Sequence variants of a minibinder against an importin N-terminal domain-containing protein

The target was an importin N-terminal domain-containing protein from Mesangiospermae.

Target sequence, possibly a single domain of the protein: MALSESDLPAIYSFLTNSLSGDENVRKPAEEALAQCESRPGFCSCLMEIIGAKHLANQVDVRLMASLYFKNSINRYWRKRRDSS

Starting sequence of the 94-residue minibinder: SPDSPEARRELLRGLEILFVAAAASPPGARERAKKVFLETLEEMRADFIRDLLKILTRVIEGSPPEEAEKKRPILAEAIEVYKPSEAEAEAARQ

In silico complex, binder last:
Amino acid sequence: MALSESDLPAIYSFLTNSLSGDENVRKPAEEALAQCESRPGFCSCLMEIIGAKHLANQVDVRLMASLYFKNSINRYWRKRRDSS
Amino acid sequence: SPDSPEARRELLRGLEILFVAAAASPPGARERAKKVFLETLEEMRADFIRDLLKILTRVIEGSPPEEAEKKRPILAEAIEVYKPSEAEAEAARQ
Repeated sequence: MALSESDLPAIYSFLTNSLSGDENVRKPAEEALAQCESRPGFCSCLMEIIGAKHLANQVDVRLMASLYFKNSINRYWRKRRDSS
Repeated sequence: SPDSPEARRELLRGLEILFVAAAASPPGARERAKKVFLETLEEMRADFIRDLLKILTRVIEGSPPEEAEKKRPILAEAIEVYKPSEAEAEAARQ
């Protein structure tokens, strides 16, 4: 199933929780994000979070979203070149 | 694929958003956000970088002065580090 606008709250929560110093909060969020990385629409969801003006002061969450976007770009270039 | 017109436009759109968001970051986070944006360009083809830099220049030209002031240093660094040579840009277009 492709990710969509309705998944934004969950992805935001995963990004927030991935910043936690508590392993029991952080690791499940990292695993959830890892499973999102292969789903169509993940990059679009990240772009929505990065560009949302109402989140401008949520610096750490936006930086985390930017890092996942960067990693998705890198994976996209290598994976998409070799297969469909 | 990365070469389809649709994929190219989507990637350029995403990088524009990342650039604008980095420039709009509070001063304490702007350097980190700039670093993430610049590192994203490391894997980009020369013709793609040339197109991106043109887009970002237009974004600055359309920005209010106070926003443009924050964007300009980031674009300048991108140009300094990742601007392709004329030969590289021409070869990539083939």

All structures and effects on binding described here were inferred from computational predictions, not measured.

The first step, G14L+A21W in binder helix 1, was predicted to bind far more weakly than the starting design. G14 had only grazed target M47 and F69, while the backbone of A21 had hydrogen-bonded to target R62. The variant could not be placed reliably on the target and was dropped. Added bulk may have crowded the interface, but neither substitution could be blamed separately.

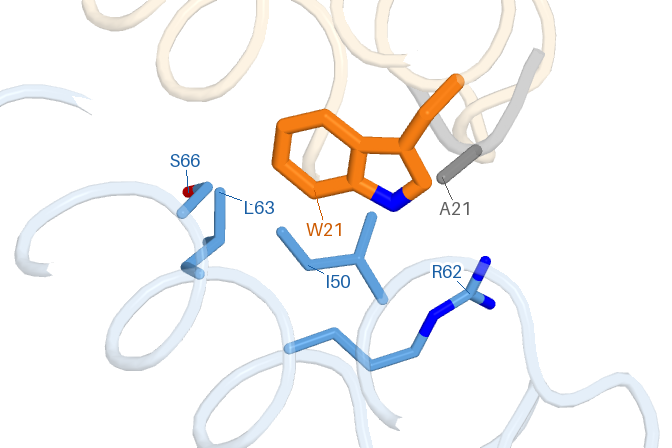
A21W beside target I50, R62, L63 and S66, with the old side chain in gray, the new one in orange and target residues in blue. Each close-up shows one of several predicted models, with close polar atoms joined by dashes; only those that persist from model to model count as bonds in the text.

G14I+V36L, also made on the starting design, gave much weaker predicted binding. V36, in binder helix 2, had rested against target S66 and L67. With no dependable model of the new complex, the effect of lengthening it could not be separated from that of branching at position 14. The starting sequence remained the working design.

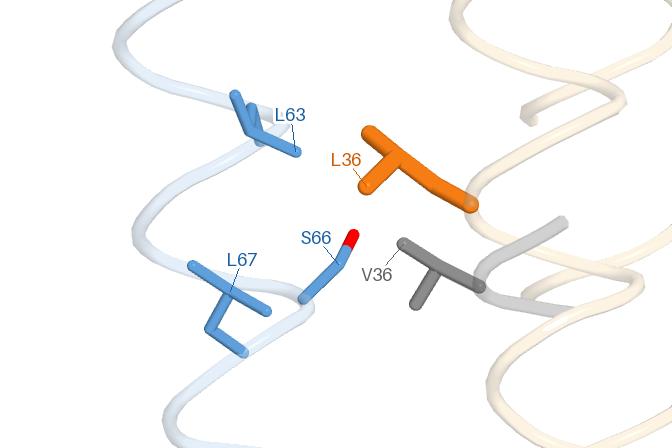
V36L with target L63, S66 and L67.

With I17W alone, the binder was predicted to bind far more weakly. The helix 1 isoleucine had lain against target M47 and I50, whereas the variant had no trustworthy bound arrangement. The indole ring was perhaps too large for this hydrophobic patch, and I17 was retained.

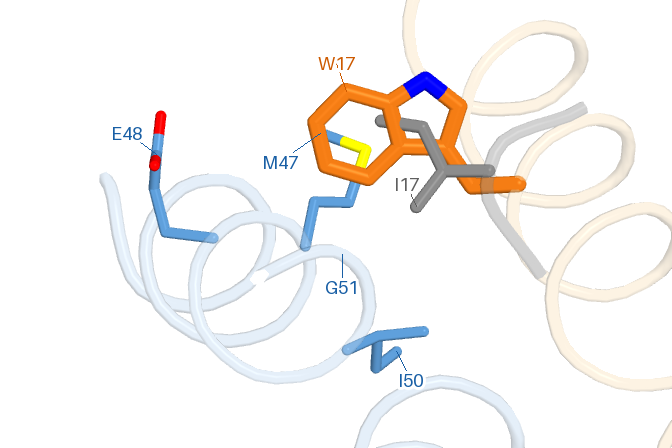
I17W with target M47, E48, I50 and G51.

The E43L variant was predicted to bind more tightly and became the working design. Both glutamate and leucine at this helix 2 position packed against target N74, and binder L15 gained contact with target F69. Leucine may have preserved the packing while avoiding the cost of partly burying a charge.

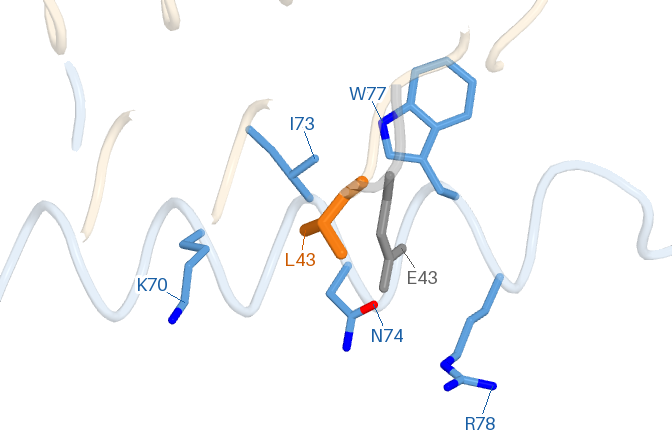
E43L with target K70, I73, N74, W77 and R78.

Adding A33L in helix 2 tightened predicted binding, and it was carried forward. Alanine had scarcely reached target L63, whereas leucine packed against it. This hydrophobic contact apparently outweighed the loss of packing between binder L18 and target F69 and between binder P26 and target V59. Binder R45 also no longer lay near the like-charged target R80, which may have helped.

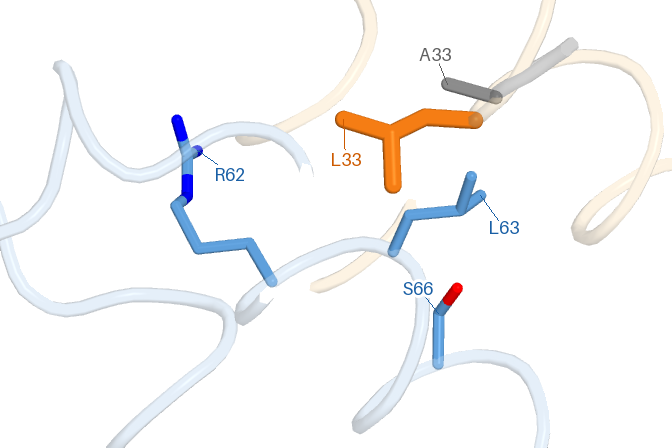
A33L with target R62, L63 and S66.

The next step, R32F in helix 2, was predicted to bind much more weakly and was discarded. Phenylalanine kept the arginine's contact with target L63 and added L67, and binder L18 regained target F69. However, binder L11, A29 and V36 lost their packing against target W77, V59 and L67, respectively, suggesting that the ring disturbed the wider fit. The starting design's salt bridge from R32 to target D60 was already absent from the working design, so its loss could not be the explanation.

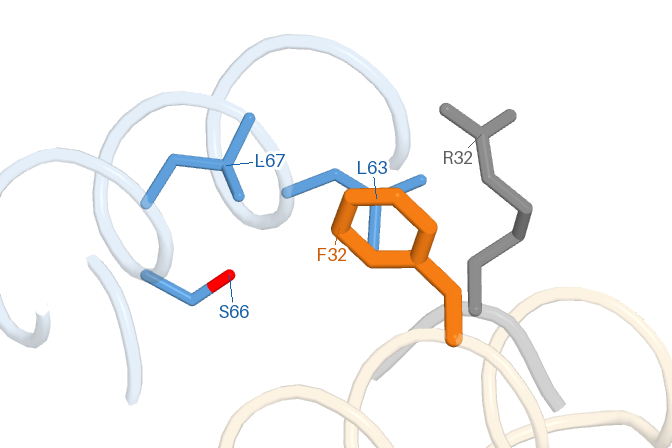
R32F with target L63, S66 and L67.

Predicted binding was far weaker after R13E, a charge reversal in helix 1. Both side chains merely brushed target M47, so the contacts did not explain the result. The working design kept its arginine.

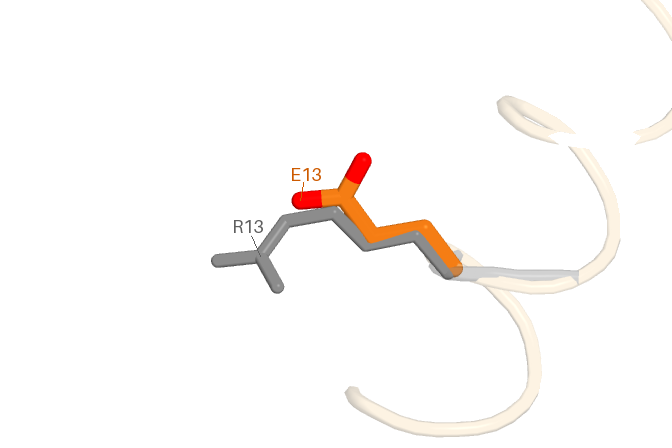
R13E, with no target residue near enough to be drawn.

With G14H, the binder was predicted to bind far more tightly. Where glycine had hardly met target M47 and F69, histidine packed against C43, S44, M47 and F69 and hydrogen-bonded to S44. Binder L11 and L18 also gained target F69, although binder I17 lost target I50. The imidazole probably filled an underused site while offering a polar group to its polar edge. H14 joined L33 and L43 in the working design.

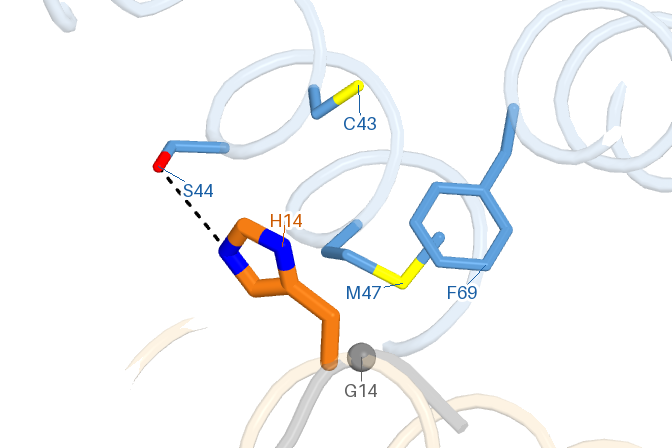
G14H with target C43, S44, M47 and F69.

H14V was then predicted to bind much more weakly, and histidine stayed. No reliable complex emerged, leaving the valine's contacts unknown. Its short, branched side chain cannot hydrogen-bond and presumably could not replace the histidine's interactions with target C43 and S44.

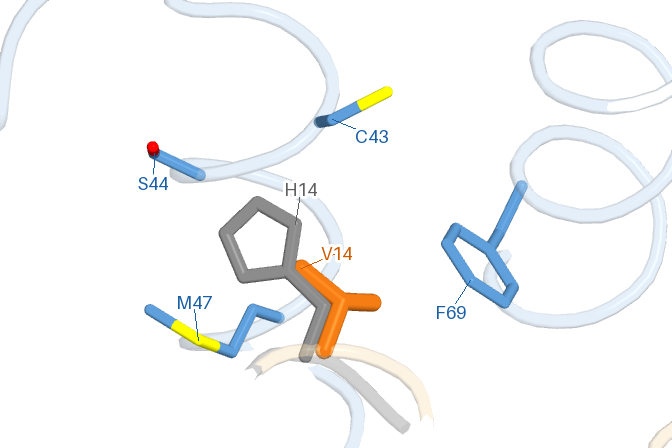
H14V with target C43, S44, M47 and F69.

I17L left predicted binding about the same and was not adopted. Leucine lay against target M47 as isoleucine had, and binder L18 picked up target I50. Together with the tryptophan result, this suggested that position 17 tolerated different branching more readily than a large increase in size.

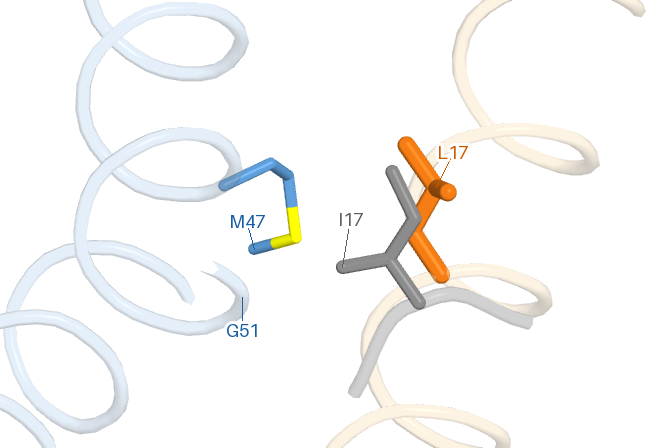
I17L with target M47 and G51.

The paired substitutions M44I+F48I gave a design predicted to bind more tightly, and both were carried forward. In the loop after binder helix 2, M44 had packed against target I73, whereas I44 only skimmed I73 and W77. In helix 3, F48 had made no lasting target contact, but I48 settled against target W77. Elsewhere, binder E10 lost its hydrogen bond to target S44, and binder L11 lost target F69. The new hydrophobic contact with W77 was a plausible source of the gain, though neither substitution was tested alone.

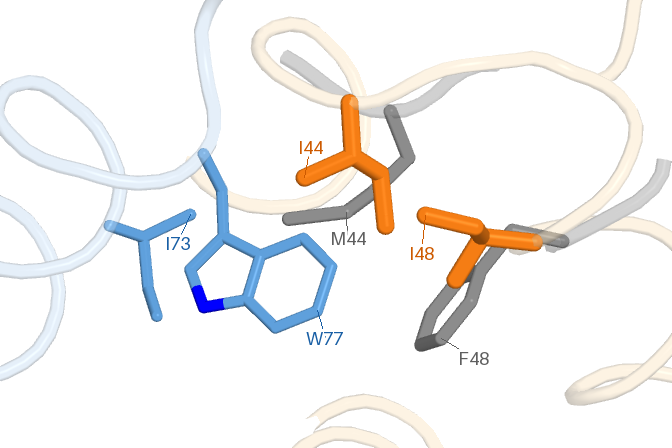
M44I+F48I with target I73 and W77.

Repeated on this working design, H14V was predicted to bind far more weakly and was set aside. This time the contacts could be compared: valine kept target M47 and F69 but lost C43 and S44, including the hydrogen bond. Binder A7, L18 and A21 also lost packing against target W77, F69 and I50, respectively. Gains elsewhere, including the return of the bond from binder E10 to target S44, evidently did not compensate.

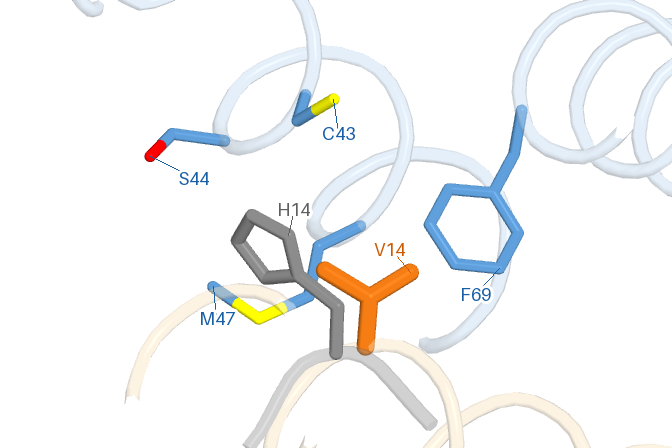
H14V in the design carrying M44I+F48I, with target C43, S44, M47 and F69.

H14F weakened predicted binding by a large margin and was not kept. Phenylalanine retained target M47 and F69 but contacted L46 and I50 in place of C43 and S44, and the neighbouring helix 1 contacts rearranged. An aromatic ring alone therefore seemed insufficient, perhaps because this larger, nonpolar one offered nothing to the hydroxyl of target S44.

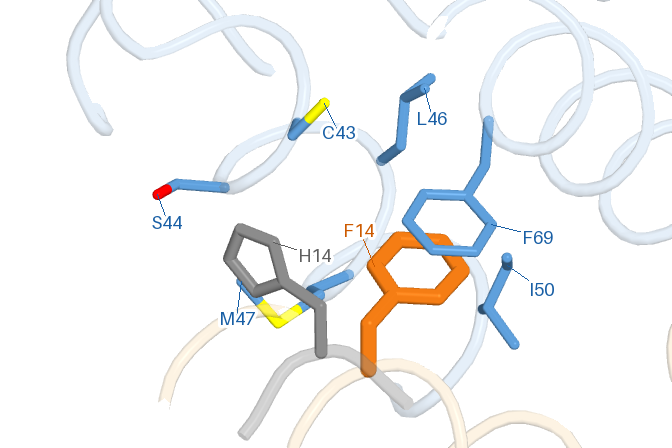
H14F with target C43, S44, L46, M47, I50 and F69.

The H14Q variant was predicted to bind about as tightly as the working design, which kept histidine. Glutamine packed against target M47 and F69 without the histidine's contacts to C43 and S44, while binder E10 hydrogen-bonded to target S44. A direct bond from position 14 thus appeared dispensable. Valine had shown similar contacts and fared much worse, so contacts alone did not explain the difference; the polarity and reach shared by glutamine and histidine may have mattered.

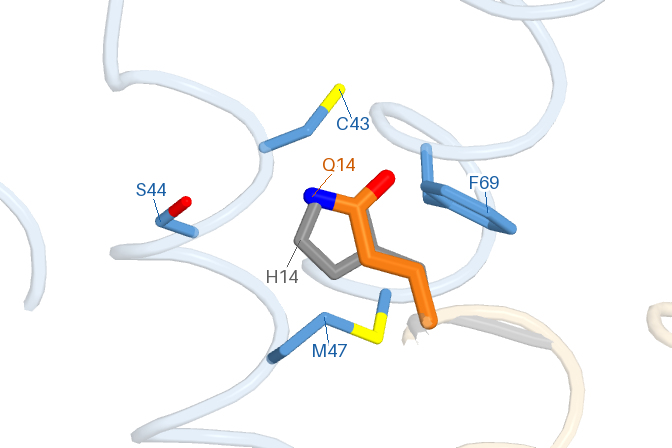
H14Q with target C43, S44, M47 and F69.

T40I, in helix 2, made little difference to predicted binding and was not retained. Isoleucine kept the threonine's contact with target I73 and added F69 and K70. Packing against target K70 also shifted from binder V36 to binder E39 and L43, so the extra contacts may have amounted mostly to a rearrangement around a flexible lysine.

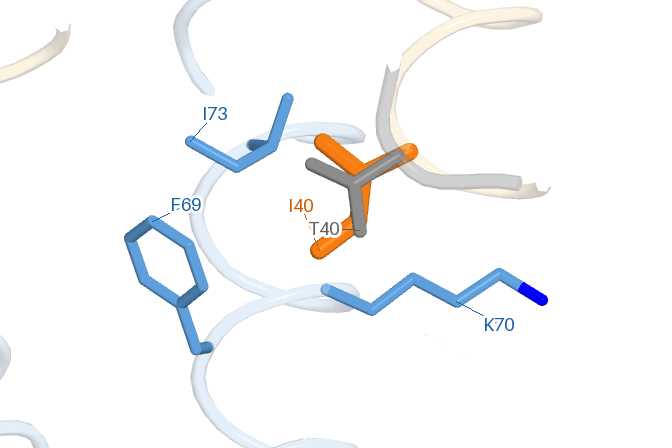
T40I with target F69, K70 and I73.

After K71R in binder helix 4, predicted binding was essentially unchanged, and lysine stayed. Neither side chain made a persistent contact with the target, and the positive charge was conserved, which was consistent with a neutral result.

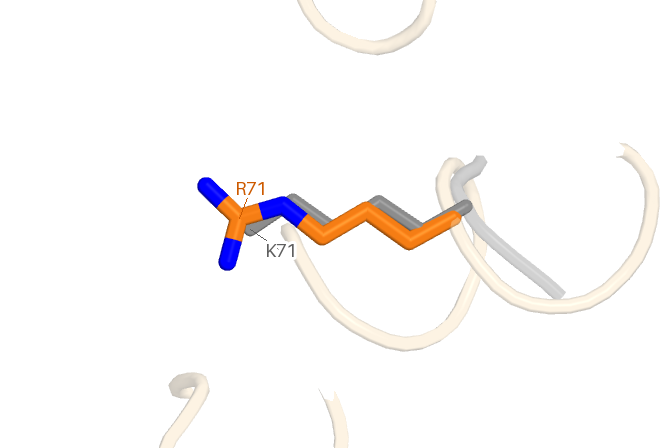
K71R, with no target residue near enough to be drawn.

A29I was predicted to bind with about the same strength as the working design and was not taken forward. Alanine at this helix 2 position already rested against target V59, and the larger isoleucine found no further partner.

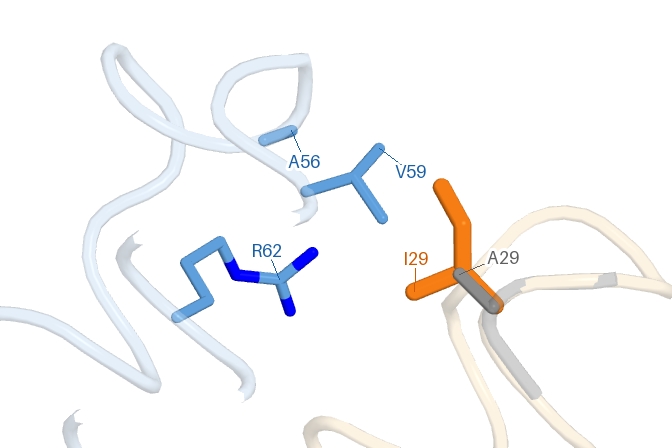
A29I with target A56, V59 and R62.

The best design overall carried G14H+A33L+E43L+M44I+F48I. It was predicted to bind far more tightly than the starting design, and its interface was modelled with confidence.

Final sequence: SPDSPEARRELLRHLEILFVAAAASPPGARERLKKVFLETLELIRADIIRDLLKILTRVIEGSPPEEAEKKRPILAEAIEVYKPSEAEAEAARQ

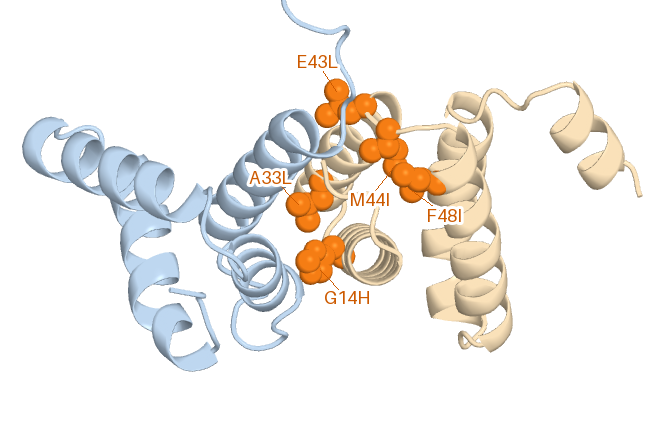
The whole final complex, with the target in pale blue, the binder in pale orange and side chains that differ from the start as orange spheres.

Against this target, the predictions favored a largely aliphatic binding face with a polar residue at binder position 14. Histidine there, lying against target C43, S44, M47 and F69, gave the largest gain, and glutamine served about equally well. Around it, binder L11, L15, I17 and L18 covered target M47, I50, F69, I73 and W77, with leucine also accepted at position 17. On binder helix 2, the predictions preferred leucine at 33 against target R62 and L63 and at 43 against target N74, alongside the retained V36 and the salt bridge from E39 to target K70. Isoleucines at binder positions 44 and 48 were favored as a pair, with the latter reaching target W77.

Larger side chains at binder positions 29 and 40 brought no clear benefit. The predictions argued against valine or phenylalanine at 14, tryptophan at 17, replacing R13 with glutamate or R32 with phenylalanine, and the pairs G14L+A21W and G14I+V36L. Overall, they favored medium-sized aliphatic side chains over added bulky aromatic rings, with polarity kept where the binder faced target S44.